# A minibinder against a *Streptomyces platensis* WD domain

The target was a WD domain (G-beta repeat) from *Streptomyces platensis*.

Target sequence: MLVLALIATGVAFWQRQTAVTAQHTAITAQHRAQSRQLAAQSDALLKSDPDLASLLAVHAHHTSPTAEAAASLYRAAALPLRSRLAISSVADSIAFSPDGKILATGSGDGTMRLWNPAVPNEVEAIKHICRVLHRDFTDEERSAYLRGQATAPVCPATPAH

Starting binder sequence: MSEFMKEIYELAKKIVKELGISPKMELYDDEGYPEVIEFEGLSPEEIDILIKVILKELEELLQ

Computed backbone of the complex, before any changes:
Amino acid sequence: MLVLALIATGVAFWQRQTAVTAQHTAITAQHRAQSRQLAAQSDALLKSDPDLASLLAVHAHHTSPTAEAAASLYRAAALPLRSRLAISSVADSIAFSPDGKILATGSGDGTMRLWNPAVPNEVEAIKHICRVLHRDFTDEERSAYLRGQATAPVCPATPAH
Amino acid sequence: MSEFMKEIYELAKKIVKELGISPKMELYDDEGYPEVIEFEGLSPEEIDILIKVILKELEELLQ
Repeated sequence: MLVLALIATGVAFWQRQTAVTAQHTAITAQHRAQSRQLAAQSDALLKSDPDLASLLAVHAHHTSPTAEAAASLYRAAALPLRSRLAISSVADSIAFSPDGKILATGSGDGTMRLWNPAVPNEVEAIKHICRVLHRDFTDEERSAYLRGQATAPVCPATPAH
Repeated sequence: MSEFMKEIYELAKKIVKELGISPKMELYDDEGYPEVIEFEGLSPEEIDILIKVILKELEELLQ
């Protein structure tokens, strides 16, 4: 009687640990899939709405640091979102060199620009984006792209000291 | 200092000469984006060609 009770207890404990592990694996896979979806949405918007594309790339990375999220972050951080270089040059054309070291943009005003975005890592990419944007998603953007979910702020409205 | 953008600027000067176009060209620093190469006075067609040719030459150099 006692030996069978100990065996049954051990089997029940092992089954619980297996189920908990499977649940953690499923949640992780869901976050990675969400991250890839957000990165794809960022890539699709990069030309037409670079501010929103940048917020989506940061959110993709915060959801899970997938390779797709990192690539979207680097592309978004490469755009000069608020400098005199940025506003008109995104309207007509944008191209990256195959190695990602050169960004080329063309504008309807007859201006073309080349630069090296030189973004060394994901942390610096996020700092750059947030320094420029100083905002979080609007309610309209959450409804359209985040299914209305409330999330932690992507970029703080006021820089921390 | 990065020699990379200076090399790209010299490559771009050769390409514009070979294409027979004369844009105004500058290499300058923006504090948020150091070493920007700017071309002014291009038509839309010239911009498309110049982007394609420059990126093609960069691809060949990187092989």

All structures and binding effects described here came from computation, not from experiment.

## The loop at position 33, strand 2 and helix 2

Our model suggested that Y to E at position 33 with L to D at position 55 hindered recognition of the target. In the starting binder, loop residue Y33 lay against target W115, and L55 in helix 2 covered target A95, F96 and S97. E33 found no lasting partner and D55 only grazed F96, so losing nonpolar contact probably contributed.

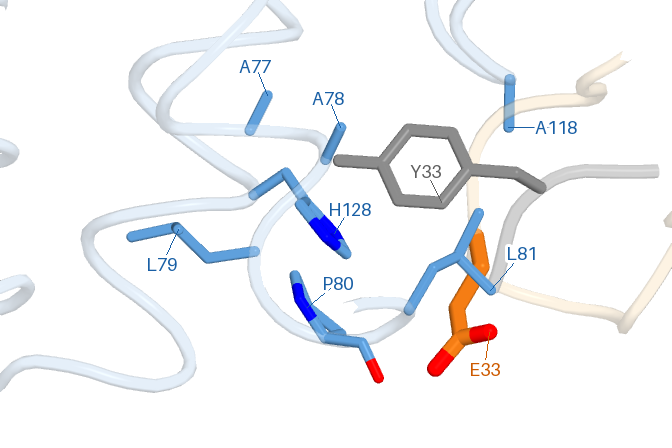
Y to E at position 33 near target L81 and H128, with the old side chain gray, the new one orange and target residues blue. Here and below, any dashes link polar atoms that lie close in one sampled model; the description keeps to bonds found in a majority of the models.

Pairing F to Y at position 39 with L to D at position 55 was predicted to destabilize the complex greatly. Binder F39, in strand 2, had formed a backbone hydrogen bond with target M112 and rested against M112 and L114. That nonpolar patch may tolerate a hydroxyl poorly, but the candidate could not be placed reliably.

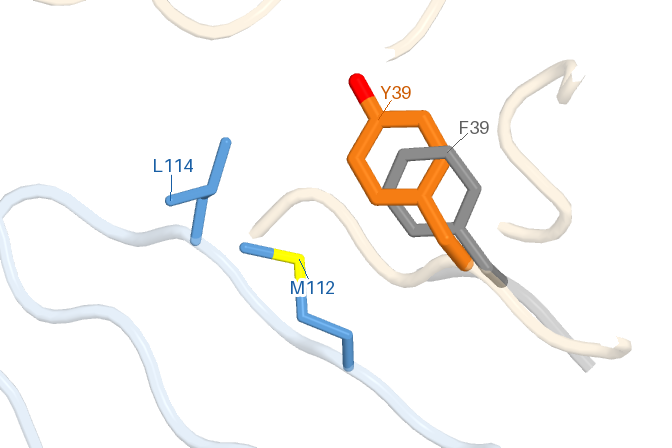
F to Y at position 39, beside target M112 and L114.

Applied to the starting binder, D to N at position 30 with G to E at position 32 was predicted to be detrimental. The binder loop traded faint contacts with target S83 and L85 for one with E124, and binder M5 left target W115. These small shifts did not clearly explain the result.

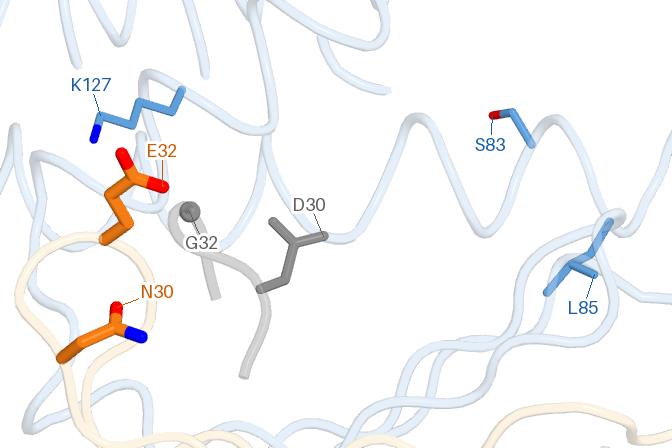
D to N at position 30 and G to E at position 32, with target S83, L85 and K127.

For E to L at position 35 with L to Y at position 42, the computed verdict was strongly detrimental. In the loops flanking strand 2, binder E35 had brushed target L114 and W115, while binder L42 had touched target M112 and made a backbone hydrogen bond with G110. No dependable binding arrangement emerged, leaving the cause open.

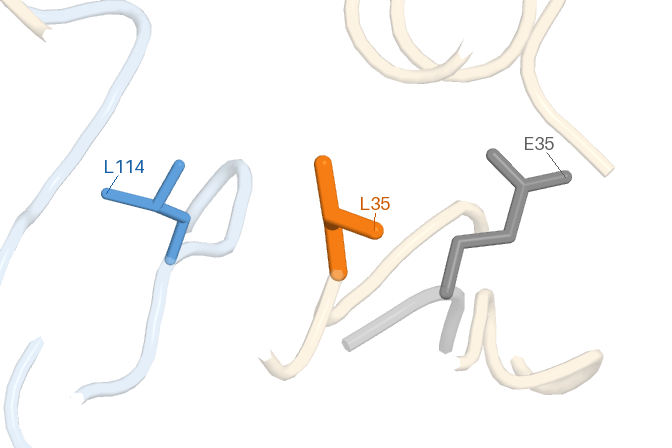
E to L at position 35 near target L114, with the candidate overlaid on the earlier design's pose.

## Helix 1 and positions 33, 38, 39 and 51

The model suggested that I to V at position 8 with Y to W at position 33 hardly affected recognition. Binder V8, like I8, only skimmed target I102 and L114. Binder W33 exchanged target W115 for A77, P120, H128 and a hydrogen bond to the A118 backbone, and binder E31 gained a salt bridge to target R131. The added contacts brought no net advantage, and the starting binder remained the best design so far.

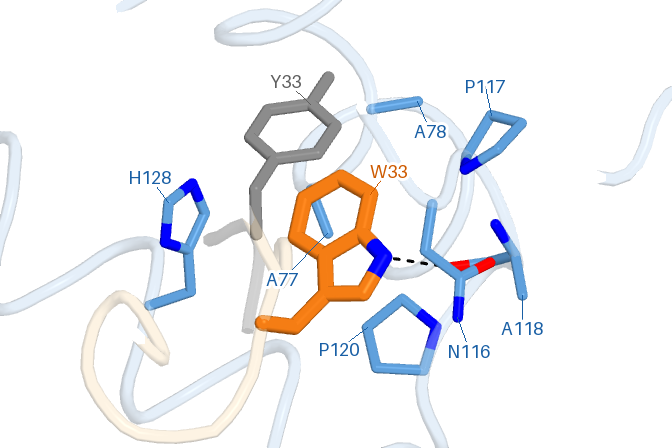
Y to W at position 33 near target A77, A118, P120 and H128, with the old binder overlaid on the new pose.

F to Y at position 4 left the predicted stability of the complex about unchanged. This helix 1 ring kept target I102 but lost K101, while binder I8 settled against I102, perhaps an even trade. The mutation was not kept.

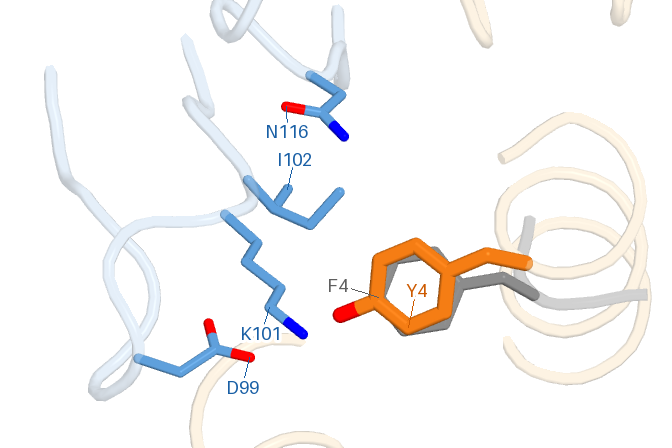
F to Y at position 4, beside target K101 and I102.

Y to E at position 33 with I to R at position 51 was predicted to be beneficial for binding. Position 33 gave up target W115 for a salt bridge with the positively charged R84. Further along the loop, binder P34 met target L81, and binder E35 gained hydrogen bonds to target N116. In helix 2, R51 kept isoleucine's contact with target A104 but not M112.

The loop's new attachments may explain the gain, although E33 had made no such bridge alongside D55, and neither mutation was tested alone. This candidate became the best design so far.

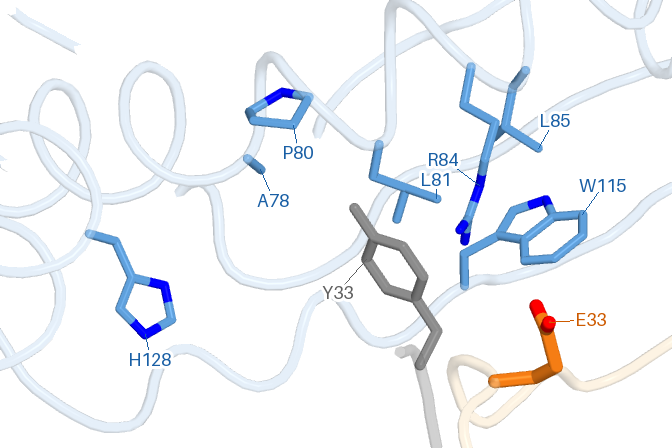
Y to E at position 33, with target L81, R84 and W115.

The computed verdict on E to Q at position 38 with F to Y at position 39 was strongly detrimental. Binder E38 had lain against target T111 and R113, forming a salt bridge with R113 that neutral glutamine cannot make. Y39 again added a hydroxyl to the ring that had faced target M112 and L114. Either could have mattered, and the modelled placement was too uncertain to tell.

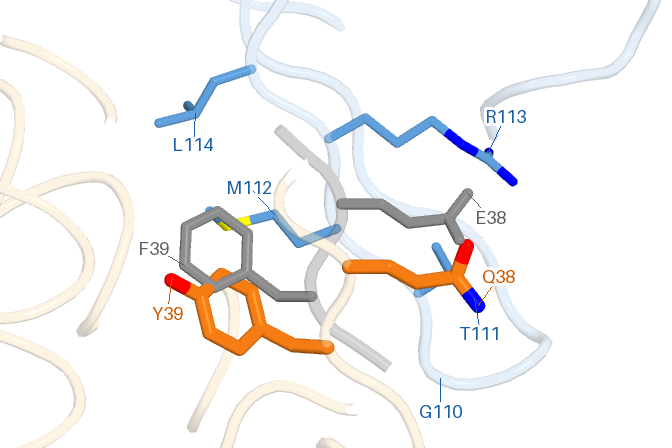
E to Q at position 38 and F to Y at position 39 near target M112, R113 and L114, overlaid on the earlier design's pose.

## The helices beside target P98 to I102

Our model suggested that F to Y at position 4, now alongside E33 and R51, enhanced recognition. Binder F4 had contacted target I102 and N116, whereas Y4 lay against K101 and I102. The same mutation had been neutral earlier, so its value apparently depended on how the rest of the binder sat. Y4 was carried forward.

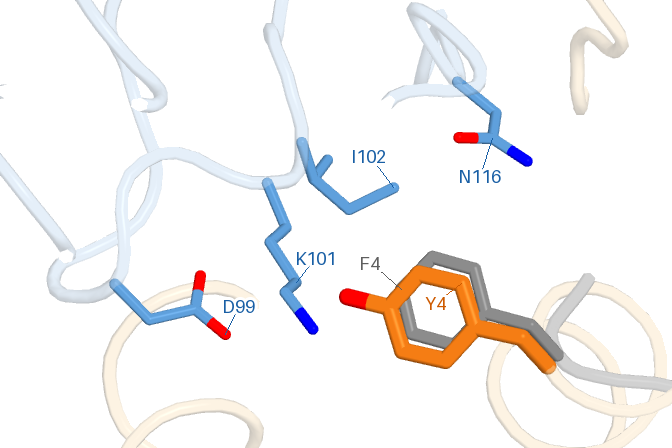
F to Y at position 4, with target K101, I102 and N116.

L to N at position 62 left the modelled complex about as stable as before. Near the end of helix 2, leucine's contact with target D99 became a hydrogen bond, suggesting that either chemistry suited this spot. L62 stayed.

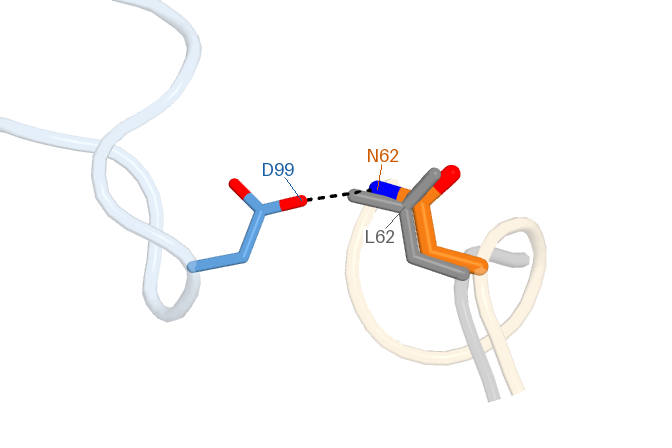
L to N at position 62, beside target D99.

Y to D at position 4 with E to W at position 59 was predicted to be highly detrimental to binding. Binder D4 lost hold of target K101 and I102, while binder W59 met target P98 just as glutamate had. A short, charged side chain probably could not replace the ring over I102, though W59 may also have carried a cost.

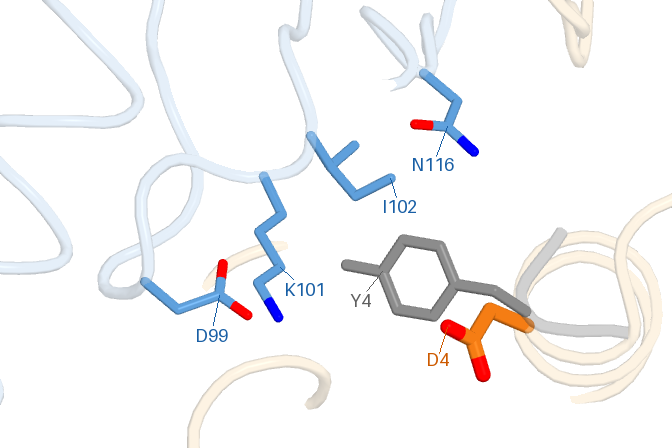
Y to D at position 4, near target K101 and I102.

## The entry to strand 2 and the face of helix 2

For E to S at position 35, the predicted verdict was strongly detrimental. Binder E35 had hydrogen-bonded to target N116, including backbone to backbone, but S35 only brushed L114, W115 and N116. Binder L55 also lost target A104. Serine has the same backbone groups, so the glutamate side chain probably helped hold the loop in position.

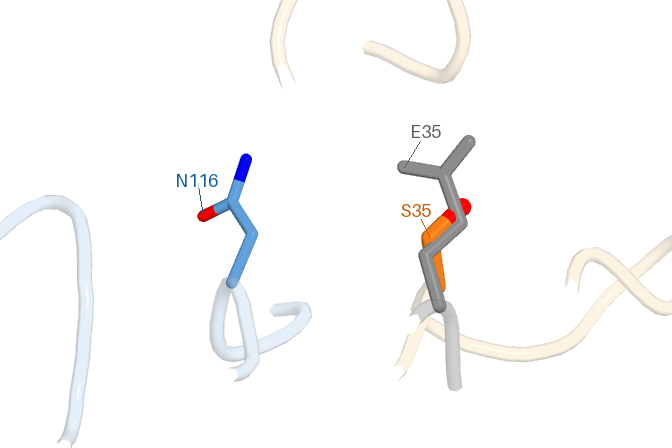
E to S at position 35, beside target N116.

The model suggested that E to D at position 33 with L to V at position 55 severely hindered recognition. Binder D33 kept its charge but lost the salt bridge to target R84, and binder V55 touched target P98 instead of S97 and A104. Both side chains were shorter and plausibly could not reach their former partners.

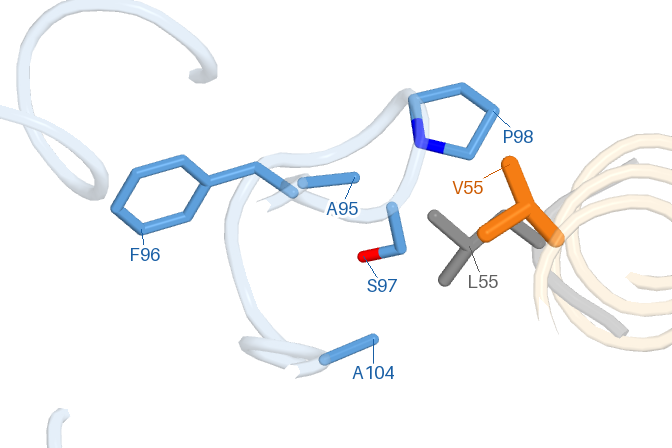
L to V at position 55, with target S97, P98 and A104.

V to L at position 36 with E to Y at position 59 greatly destabilized the predicted complex. Both positions kept their target partners: R113 and W115 for 36, and P98 for 59. However, binder E33 lost its bridge to target R84, so the bulkier residues may have shifted the loop indirectly.

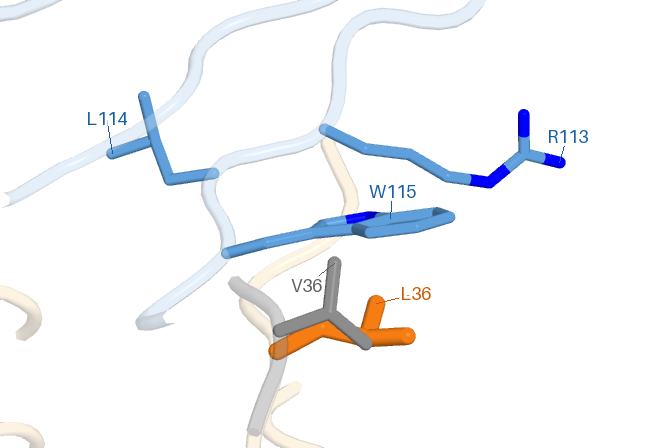
V to L at position 36, beside target R113 and W115.

I to V at position 8 with L to Y at position 58 was predicted to harm binding substantially. Binder V8 still met target I102, and binder Y58 engaged target S97, D99 and I102 more fully than leucine had, adding a hydrogen bond to D99. Meanwhile, binder E33 and L55 lost target R84 and A104, respectively. Accommodating the larger ring may have cost more than it gained.

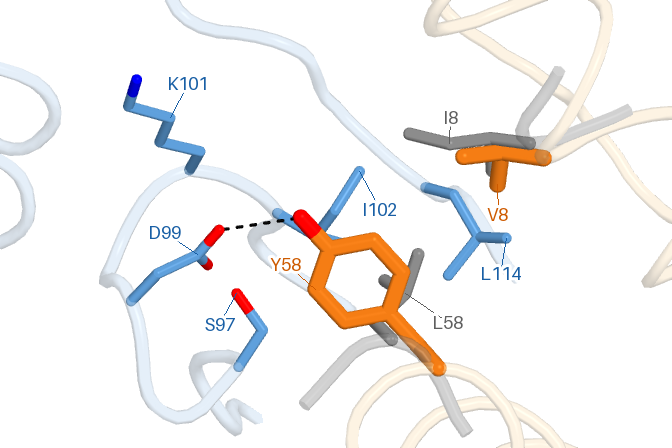
L to Y at position 58 and I to V at position 8, with target S97, D99 and I102.

The computed verdict on Y to F at position 4 with L to F at position 55 was beneficial. Binder F4 returned to target I102 and N116. Binder F55 kept target S97 and A104 and added A95, F96 and P98, its broad nonpolar ring apparently covering this patch better. With position 4 restored, F55 was the only difference from the earlier E33 and R51 design, which pointed to it as the source of the gain. This became the best design so far.

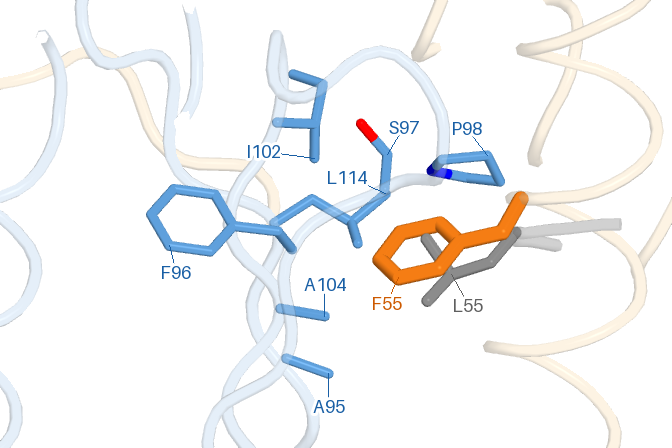
L to F at position 55, with target A95, F96, S97, P98 and A104.

Our model suggested that V to Y at position 36 with I to M at position 54 made little difference to recognition. Binder Y36 retained target R113 and W115, while binder M54 loosened the contact with target L114. Position 36 could evidently hold a larger residue, but neither mutation was kept.

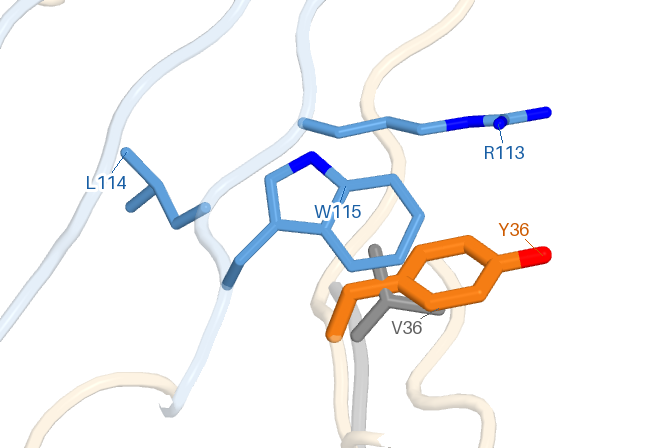
V to Y at position 36, beside target R113 and W115.

## The whole interface

The best design overall carried Y to E at position 33, I to R at position 51 and L to F at position 55. It was predicted to bind far better than the starting binder, with a confidently modelled interface.

Final binder sequence: MSEFMKEIYELAKKIVKELGISPKMELYDDEGEPEVIEFEGLSPEEIDILRKVIFKELEELLQ

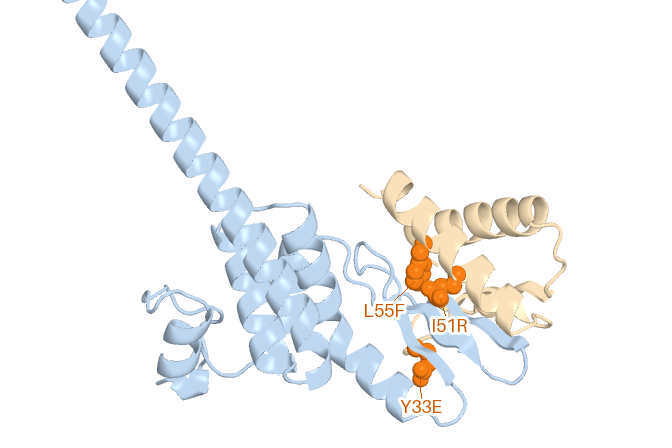
The final complex, with the target pale blue, the binder pale orange and side chains that differ from the start as orange spheres.

The predictions favored a binder whose backbone, at positions 35, 37, 39, 41 and 42, hydrogen-bonded along target N116, L114, M112 and G110. Around that pairing, they favored glutamates at 33, 35 and 38, facing target R84, N116 and R113, and phenylalanine at 39 against target M112 and L114. On the helices, they preferred an aromatic ring at 4 over target I102 and phenylalanine at 55 across target A95 to P98. Arginine at 51, beside target A104, was supported only in combination with E33.

Serine at 35 was the clearest thing to avoid. Paired mutations also cautioned, less directly, against aspartate at 4, 33 or 55, valine at 55, tyrosine at 39, 42 or 58, and aromatic residues at 59. Once the salt bridge from binder E33 to target R84 had formed, every candidate that lost it was predicted to bind much worse, even with new contacts elsewhere.